# Designing an antibody Fv against 5-carboxymethyl-2-hydroxymuconate isomerase

This site on 5-carboxymethyl-2-hydroxymuconate isomerase from Rhodobacterales poses a problem of mixed chemistry. Its helices carry arginines and acidic residues, which are costly to bury without partners, alongside glutamines, leucines and alanines. Nearby loop glycines offer only backbone. A binder has to accommodate charged, polar and nonpolar surfaces at once.

Target sequence: MPHAELKYSADLNIDAPAVLRGIEQLILRHDGGAGACKGRAYPAAAFHHTHCLLTLSMLTKPHRDHAFTQALLADLRAELGRHLNQRCALSVGIQYSDDAYWTGEHIPDA

Starting Fv: VH: EVQLQQSGAELVKPGASVKLSCTASGFTSGPVFIHWVKQRPEKGLEWIGRIFLLNRDTKYDPKFQDKATITADTSSNTAYLQLSSLTSEDTAVYYCAGRSAGYILYWGQGTTLTVSS VL: DIQMTQSPASLSASVGETVTITCRASGNIKDLLAWYQQKQGKSPQLLVYNADELADGVPSRFSGSGSGTQYSLKINSLQPEDFGSYYCQHELVFPWTFGGGTKLEIK

The predicted pose of the binder on its target:
Amino acid sequence: MPHAELKYSADLNIDAPAVLRGIEQLILRHDGGAGACKGRAYPAAAFHHTHCLLTLSMLTKPHRDHAFTQALLADLRAELGRHLNQRCALSVGIQYSDDAYWTGEHIPDA
Amino acid sequence: EVQLQQSGAELVKPGASVKLSCTASGFTSGPVFIHWVKQRPEKGLEWIGRIFLLNRDTKYDPKFQDKATITADTSSNTAYLQLSSLTSEDTAVYYCAGRSAGYILYWGQGTTLTVSS
Amino acid sequence: DIQMTQSPASLSASVGETVTITCRASGNIKDLLAWYQQKQGKSPQLLVYNADELADGVPSRFSGSGSGTQYSLKINSLQPEDFGSYYCQHELVFPWTFGGGTKLEIK
């Protein structure tokens, strides 16, 4: 269920597939019951300030409390940092979804 | 420089309790996690639990839940492992291992605990 | 709980040889596997994380591989400093568990 959105100024040289894989591994390290993290990257051709923003969306669950969130935030920040070799503003956010969310596999009709 | 300094060797009698310490220094990349690991030659490495120093949140291996209590003094970046009702099975080297952000655990030097009559 | 079964328990090899140590998990650990080296009288040190990523400063003669329930650590061109014990460990769910270890002795 988790979704990762990596938005960054196009003057940054980022290996986005590697970052997205690392984010998924960190989520699993903190919550082995999490599903696959659908990740995507958005290099911004028009931007103000050199920056990288990660937004992670996850379902609310009782074990995803403040302590879980702070631990995961620390690891997400470090993971992004090891993939960034240029000075930039860096922001990481976790957003929790309630029951107003549906997910499933789309199978085209035969 | 990241360092984890553990308290010195302990010789204790069965039935007693002991409190081992682990002081973290040099971590600069975020809040610190401290893990405790037991090592006996015949049993290898056993993860006991961990504490997140930011809020003292703990997780334990269930088989150590009645044996071990992990606490911390966040002002000194020190974690403690208290072992109760000691038996000969508790004779081991106890390691603390710490990290802030990232995958690298930094290990303390180990504390030898001997439980003997 | 997920158990880790490591083999072999001991291994003798000559400098320059290539060795492989294996680890089997009792359930899918989704590549959340670490390898540690422990030299005699020293603390364990991380070699590999996420099954195949080398920790900083680890020589390239070490490599990790595998997926699902089966993982391997390969050491090419063995050096005298590589003797010691090796442990795998999963990080998928608590409790984290280690393999039984492999003692590597250099002939």
């Amino acid at each position: 269920m988790p979704h990762a959105e990596l938005k960054y100024s196009a003057d940054l040289n980022i290996d986005a597939p590697a970052v997205l894989r690392g984010i998924e591994q960190l989520i699993l390290r903190h919550d082995g019951g999490a599903g696959a993290c659908k990740g995507r990257a958005y290099p911004a051709a028009a931007f103000h300030h050199t920056h990288c923003l990660l937004t992670l969306s996850m379902l609310t669950k009782p074990h995803r409390d403040h302590a879980f969130t702070q631990a995961l935030l620390a690891d997400l920040r470090a993971e992004l940092g090891r993939h960034l070799n240029q000075r930039c503003a860096l922001s990481v956010g976790i957003q929790y979804s309630d029951d107003a969310y549906w997910t499933g596999e789309h199978i085209p009709d035969a | 420089e990241v360092q984890l300094q553990q308290s010195g060797a302990e010789l204790v009698k069965p039935g007693a309790s002991v409190k081992l310490s682990c002081t973290a220094s040099g971590f600069t990349s975020g809040p610190v996690f401290i893990h405790w690991v037991k090592q006996r030659p015949e049993k290898g490495l056993e993860w006991i639990g961990r504490i997140f120093l930011l809020n003292r949140d703990t997780k334990y291996d269930p088989k150590f839940q009645d044996k071990a209590t992990i606490t911390a003094d966040t002002s000194s970046n020190t974690a403690y492992l208290q072992l109760s009702s000691l038996t000969s099975e508790d004779t081991a080297v106890y390691y603390c291992a710490g990290r802030s952000a990232g995958y690298i655990l930094y290990w303390g030097q180990g504390t030898t605990l001997t439980v003997s009559s | 709980d997920i158990q880790m079964t490591q083999s072999p328990a001991s291994l003798s090899a000559s400098v320059g040889e290539t060795v492989t140590i294996t680890c089997r998990a009792s359930g899918n650990i989704k590549d959340l596997l670490a390898w540690y080296q422990q030299k005699q009288g020293k603390s364990p040190q991380l070699l590999v994380y996420n099954a195949d990523e080398l920790a900083d400063g680890v020589p390239s003669r070490f490599s990790g591989s595998g997926s699902g329930t089966q993982y391997s650590l390969k050491i090419n061109s063995l050096q005298p400093e590589d003797f010691g014990s090796y442990y795998c460990q999963h990080e998928l769910v608590f409790p984290w568990t280690f393999g039984g270890g492999t003692k590597l002795e250099i002939k």

Binder residues are marked VH or VL and numbered sequentially along each chain. All structures are computed, and every verdict on binding comes from a prediction about the interface rather than a measurement. Each trial edits the incumbent, the best design so far, and is compared with it.

## Trial 1

What happens when VH Phe33 to Tyr is combined with VL Glu91 to Asp?

Prediction: The pair is predicted to diminish binding greatly and is discarded. In the incumbent, VH Phe33 rests on target Ala71, and VL Glu91 forms a salt bridge with target Arg29. The variant cannot be placed reliably. An added hydroxyl or a shorter acid could be responsible, but their effects are not separated.

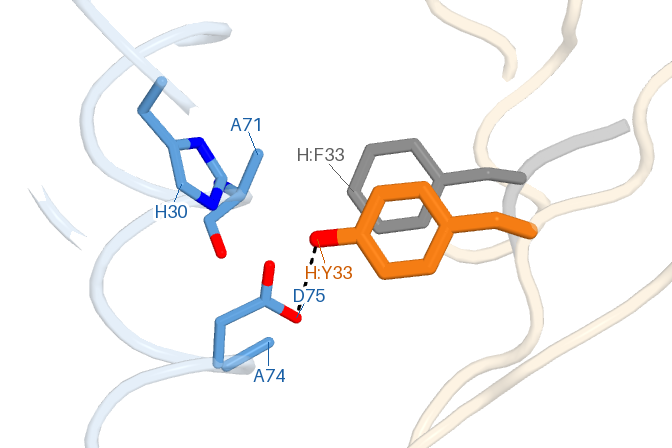
VH Phe33 to Tyr, with the old side chain gray, the new one orange, and target His30, Ala71, Ala74 and Asp75 blue. Only one of the repeated predictions is pictured each time, with dashes for its possible hydrogen bonds; the text follows the consensus of the predictions, so the two can differ.

## Trial 2

How does VL Lys30 to His fare?

Prediction: This edit is expected to diminish binding sharply, so lysine stays. It lies against target Leu28 and hydrogen-bonds to the backbone of target Gly32. Histidine may lack the reach to do both, although the variant has no dependable pose to inspect.

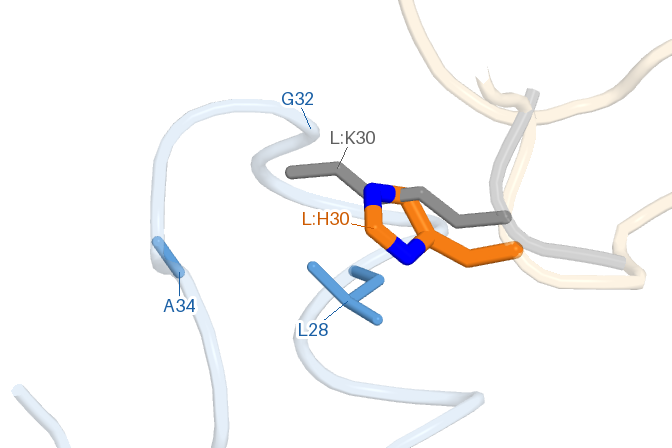
VL Lys30 to His beside target Leu28, Gly32 and Ala34.

## Trial 3

What follows from VL Leu32 to His?

Prediction: Modelled binding diminishes greatly, and the incumbent stands. Leucine nestles among target Gln25, Leu28 and Arg29. The variant's placement is uncertain, but a polar ring plausibly suits the hydrocarbon portions of those side chains less well.

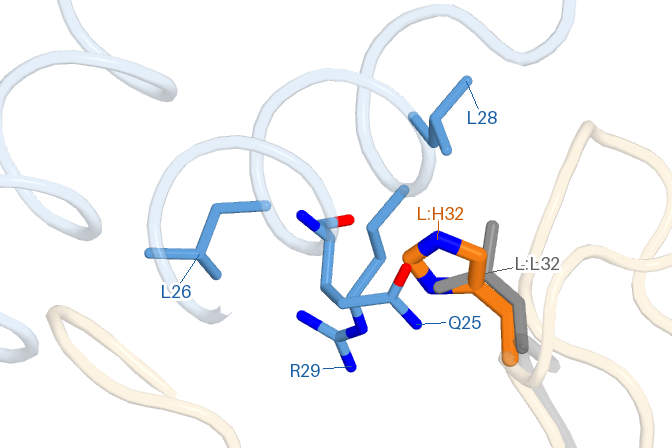
VL Leu32 to His, overlaid on the earlier design's pose, with target Gln25, Leu26, Leu28 and Arg29.

## Trial 4

What does VH Ile104 to Thr do?

Prediction: It is predicted to boost binding greatly and becomes part of the incumbent. Neither residue at this CDR-H3 position touches the target consistently. Elsewhere, VH Pro31 meets target Gln70, VH Leu54 meets target Ala67, and VH Gly102 gains a backbone hydrogen bond to target Arg29.

The salt bridges from VH Arg99 to target Asp75 and from VL Glu91 to target Arg29 disappear. The smaller, more polar threonine may let the loop settle differently, but the contacts offer no direct explanation.

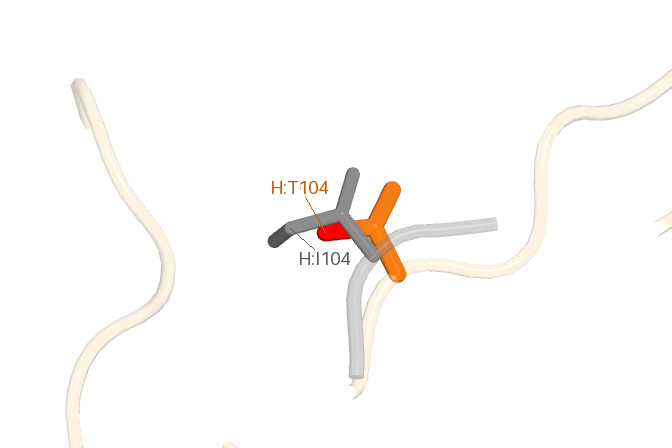
VH Ile104 to Thr, with no target residue near enough to draw.

## Trial 5

How do VH Arg99 to Trp and VL Tyr49 to Glu fare together?

Prediction: They are expected to diminish binding severely, and neither is kept. VH Arg99 lies against target Arg29 despite their like charges, while framework residue VL Tyr49 hydrogen-bonds to target Arg82. Both edits look electrostatically reasonable, yet no reliable pose emerges. Tryptophan's bulk or the loss of the tyrosine ring may outweigh any benefit from charge.

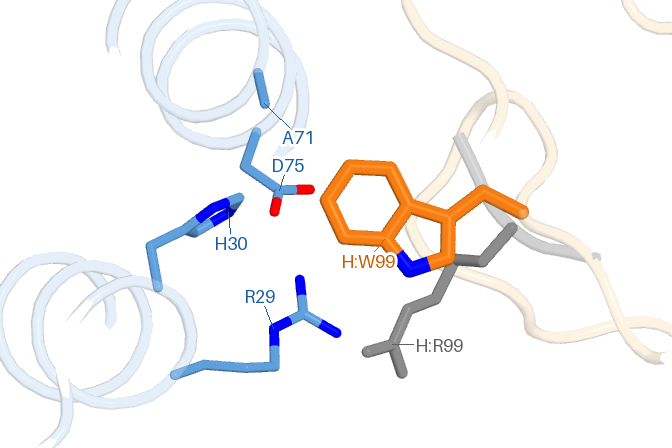
VH Arg99 to Trp, overlaid on the earlier design's pose, with target Arg29, His30, Ala71 and Asp75.

## Trial 6

What is the effect of VL Leu92 to Tyr?

Prediction: Computed binding is essentially unchanged, so leucine remains. Tyrosine preserves this CDR-L3 contact with target Gly32 and adds a hydrogen bond to its backbone. The salt bridges lost in trial 4 return, while the bond from VH Gly102 to target Arg29 goes. The new polar interactions may only repay the cost of displacing water.

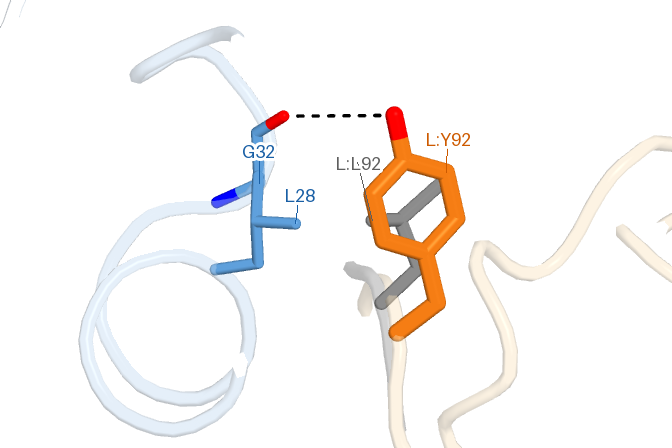
VL Leu92 to Tyr near target Leu28 and Gly32.

## Trial 7

How does the design respond to VH Tyr103 to Phe?

Prediction: The edit is predicted to diminish binding and is dropped. Phenylalanine keeps tyrosine's contacts with target Leu26 and Arg29 and adds target Gln25, and the same salt bridges return. These contacts do not explain the decline, though the comparison suggests that the hydroxyl is useful in these partly charged surroundings.

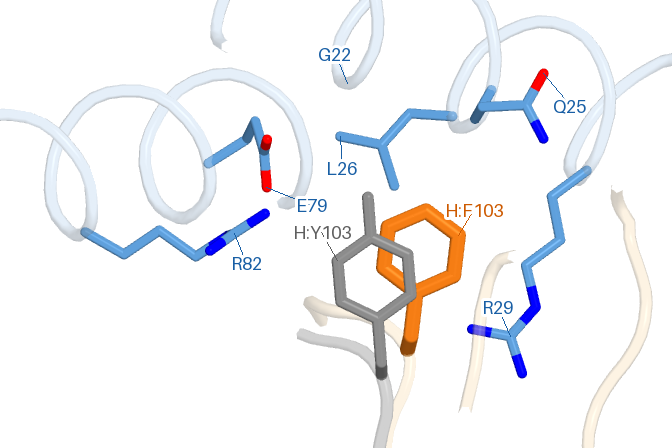
VH Tyr103 to Phe among target Gly22, Gln25, Leu26, Arg29, Glu79 and Arg82.

## Trial 8

What comes of VH Arg99 to Ser?

Prediction: Binding is expected to diminish, so arginine stays. Serine removes the like charge beside target Arg29 but makes no lasting contact. VH Phe33 and Phe52 gain contacts along the target helix, while VH Phe52 and Leu54 leave target Ala67. A long side chain's packing may be worth more here than relief from repulsion.

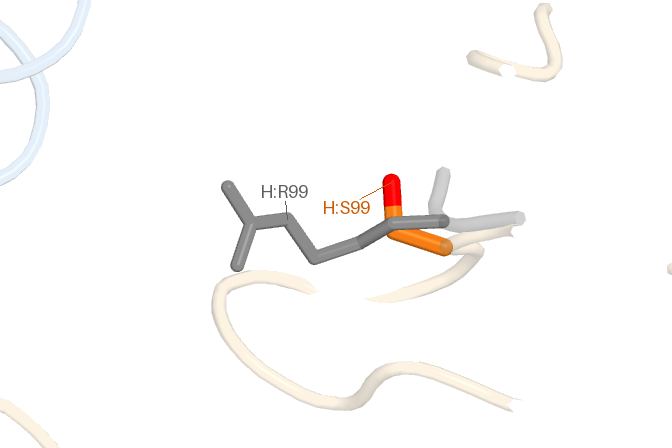
VH Arg99 to Ser, with the old binder overlaid on the new pose and no target residue close enough to draw.

## Trial 9

What happens with VH Pro31 to Ala?

Prediction: Modelled binding diminishes steeply, and proline is retained. It sits in CDR-H1 against target Gln70, whereas the alanine variant yields no trustworthy pose. Because proline restricts the backbone, its removal may cost loop shape as well as contact.

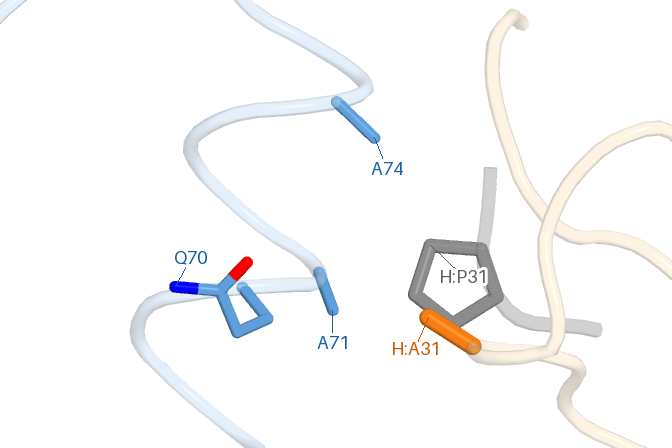
VH Pro31 to Ala facing target Gln70, Ala71 and Ala74.

## Trial 10

What results from pairing VH Pro31 to Ile with VH Arg99 to Tyr?

Prediction: Together they are predicted to diminish binding greatly, leaving the incumbent in place. The original residues touch target Gln70 and Arg29, respectively, and their replacements cannot be positioned with confidence. Losing proline might suffice, as in trial 9, but tyrosine's share is unknown.

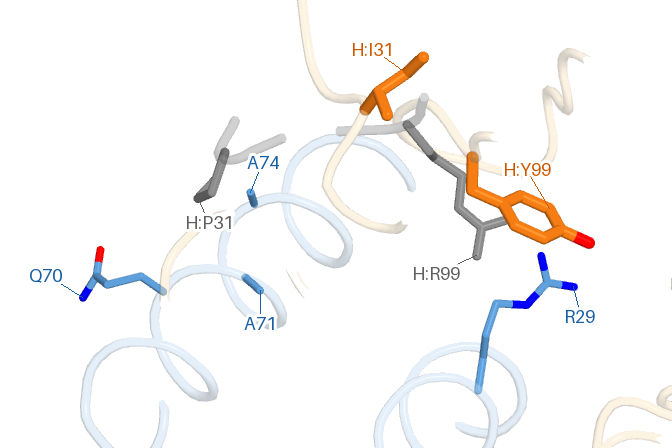
VH Pro31 to Ile and VH Arg99 to Tyr with target Arg29, Gln70, Ala71 and Ala74.

## Trial 11

How does VL Val93 to Phe fare?

Prediction: This edit is expected to boost binding and is carried forward. Valine in CDR-L3 only grazes target Gly32, while phenylalanine lies against it. Glycine leaves its backbone accessible, so a larger, flat ring probably covers surface that valine can hardly reach.

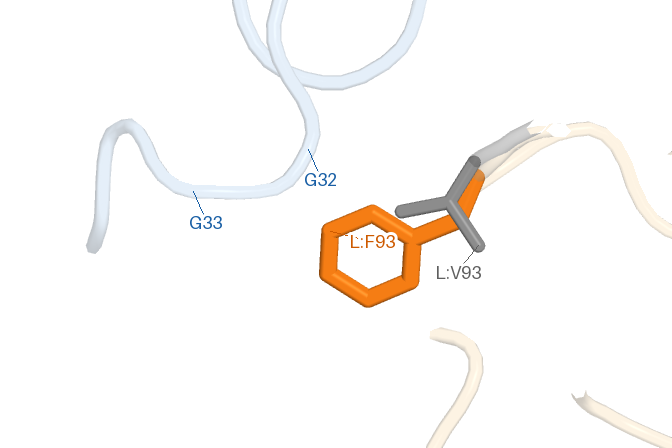
VL Val93 to Phe beside target Gly32 and Gly33.

## Trial 12

What do VH Phe33 to Leu and VL Tyr49 to Ser do together?

Prediction: Computed binding diminishes, and both edits are set aside. VH Leu33 loses the contact with target Ala71, and VL Ser49 loses the hydrogen bond to target Arg82. Both side chains may be too short, though neither is tested alone. Restored salt bridges to target Asp75 and Arg29 do not compensate.

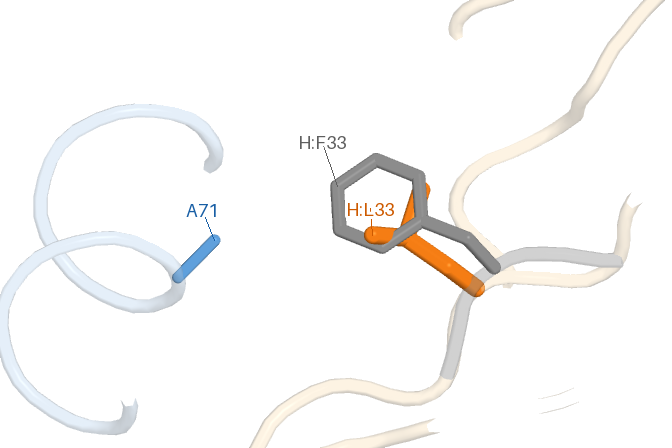
VH Phe33 to Leu opposite target Ala71.

## Trial 13

What follows from VH Arg99 to Lys with VL Tyr49 to Phe?

Prediction: The combination is predicted to boost binding, giving a new incumbent. VH Lys99 stays against target Arg29 and forms a salt bridge with target Asp75. VL Phe49 packs against target Arg82 in place of the earlier hydrogen bond, a common arrangement for an aromatic ring and arginine.

VL Asn50 gains a hydrogen bond to target Gln25. Target Arg29 regains its salt bridge with VL Glu91 and its contact with VL Trp96, but loses its bond to VH Gly102. Neither edit can be credited individually.

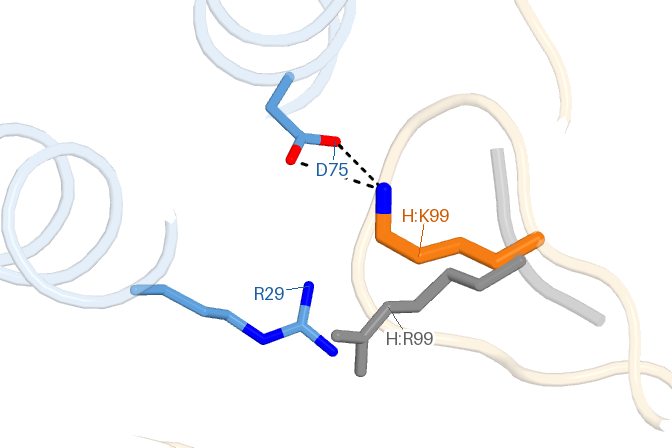
VH Arg99 to Lys with target Arg29 and Asp75.

## Trial 14

What is the effect of VL Leu92 to Pro?

Prediction: It is expected to diminish binding, so leucine stays. Proline gives up the contact with target Gly32 and only brushes target Arg29. Farther away, VH Phe52 leaves target Ala71 for Gln70, and VH Leu54 loses its contacts. Since tyrosine is tolerated here, proline's short reach or backbone constraint is the likelier problem.

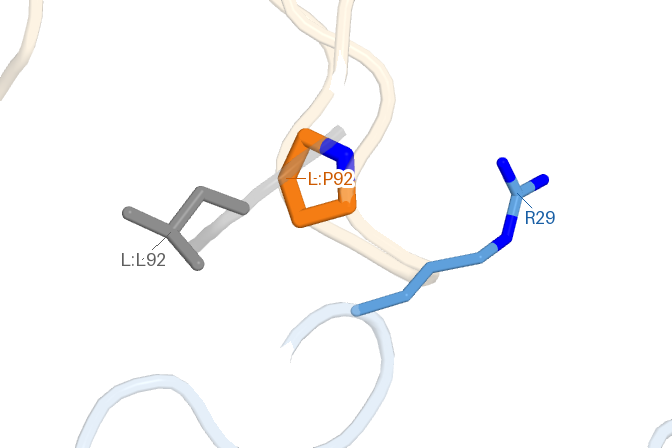
VL Leu92 to Pro near target Arg29, with the old binder overlaid on the new pose.

## Trial 15

How does the design respond to VL Leu32 to Ile?

Prediction: Modelled binding diminishes greatly, and the incumbent holds. Leucine touches target Leu28 and Arg29, but isoleucine keeps only the latter, and the VH contacts shift as in trial 14. With histidine also disfavored, this position appears sensitive to shape, even to moving a branch closer to the backbone.

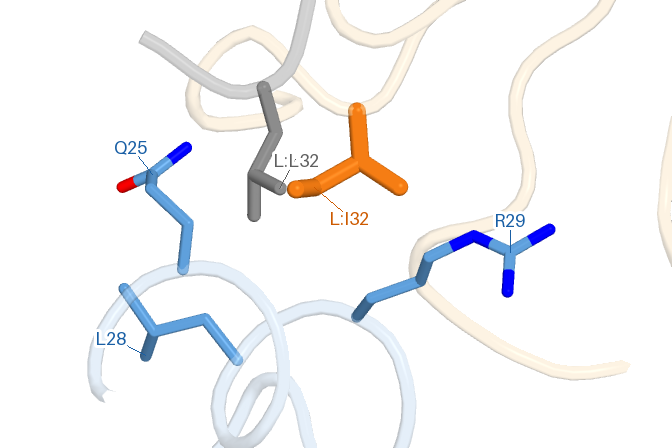
VL Leu32 to Ile beside target Gln25, Leu28 and Arg29.

## Trial 16

What comes of VL Phe49 to Gln?

Prediction: The edit is predicted to diminish binding sharply and is not kept. Glutamine fails to maintain the ring's contact with target Arg82, and VH Phe52 and Leu54 slip off target Ala67. A flexible amide probably offers arginine a poorer resting surface than an aromatic ring does.

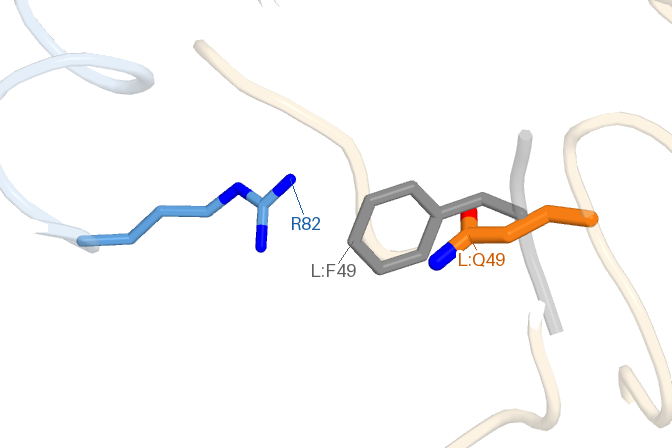
VL Phe49 to Gln next to target Arg82.

## Trial 17

What does VH Leu54 to Ser do?

Prediction: Binding is expected to diminish greatly, so leucine remains. It covers target Ala67 and Gln70 from CDR-H2, where serine finds no stable contact. VH Phe52 also loses target Ala71, and VH Asn55 loses target Ala67. Leucine's nonpolar bulk may help seat the whole loop.

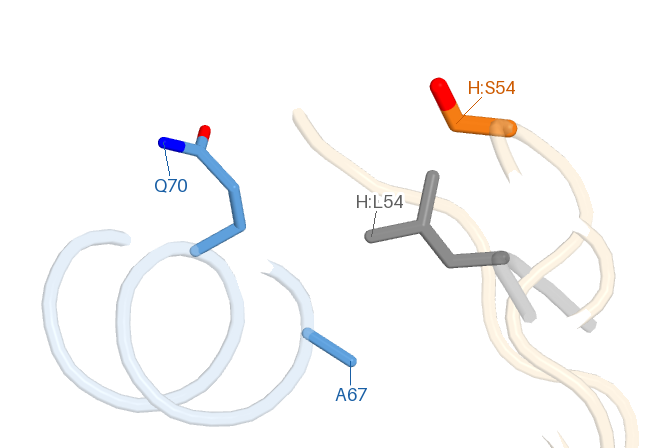
VH Leu54 to Ser facing target Ala67 and Gln70.

## Trial 18

What happens with VH Ala101 to Trp?

Prediction: This edit is predicted to diminish binding, and alanine stays. Tryptophan keeps the CDR-H3 contact with target Ala74 and extends to Ala78, while VH Pro31 moves from target Gln70 to Ala74. The large ring may gain surface at the expense of the neighboring loop's fit.

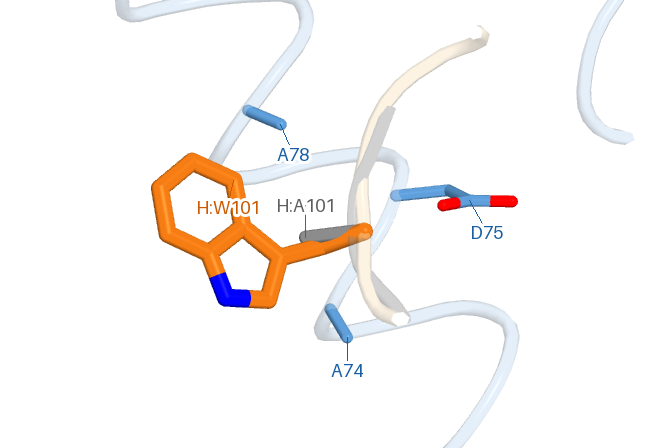
VH Ala101 to Trp near target Ala74, Asp75 and Ala78.

## The resulting design

The overall best is the design from trial 13, carrying VH Arg99 to Lys, VH Ile104 to Thr, VL Tyr49 to Phe and VL Val93 to Phe. Together these edits are predicted to boost binding greatly over the start, and the interface is modelled with confidence.

Final Fv: VH: EVQLQQSGAELVKPGASVKLSCTASGFTSGPVFIHWVKQRPEKGLEWIGRIFLLNRDTKYDPKFQDKATITADTSSNTAYLQLSSLTSEDTAVYYCAGKSAGYTLYWGQGTTLTVSS VL: DIQMTQSPASLSASVGETVTITCRASGNIKDLLAWYQQKQGKSPQLLVFNADELADGVPSRFSGSGSGTQYSLKINSLQPEDFGSYYCQHELFFPWTFGGGTKLEIK

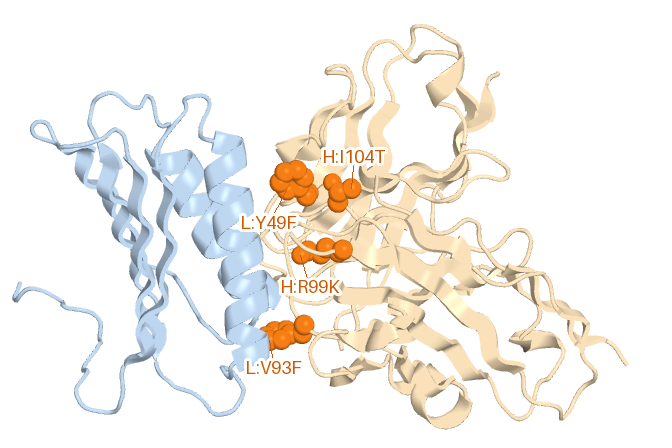
The whole final complex, with the target pale blue, the binder pale orange, and side chains that differ from the start as orange spheres.

## What this target wants from a binder

The predictions favor nonpolar packing along target Ala67, Gln70 and Ala71, supplied by VH Pro31, Phe33, Phe52 and Leu54. Around target Leu26, Leu28 and Arg29, they favor the phenol of VH Tyr103, the reach of VL Lys30 and the shape of VL Leu32. Aromatic rings suit VL 49, against target Arg82, and VL 93, against target Gly32. Threonine is favored over isoleucine at VH 104 despite making no steady contact.

The favored design also pairs charges: VH Lys99 with target Asp75, VL Glu91 with target Arg29, and VL Asp31, Asp52 and Glu53 with target Arg21. Regaining salt bridges, however, does not reliably boost predicted binding.

The predictions argue against serine at VH 54 or 99, glutamine at VL 49, tryptophan at VH 101, removing proline from VH 31 and introducing it at VL 92. Even conservative edits at VL 32 and VH 103 carry a predicted cost.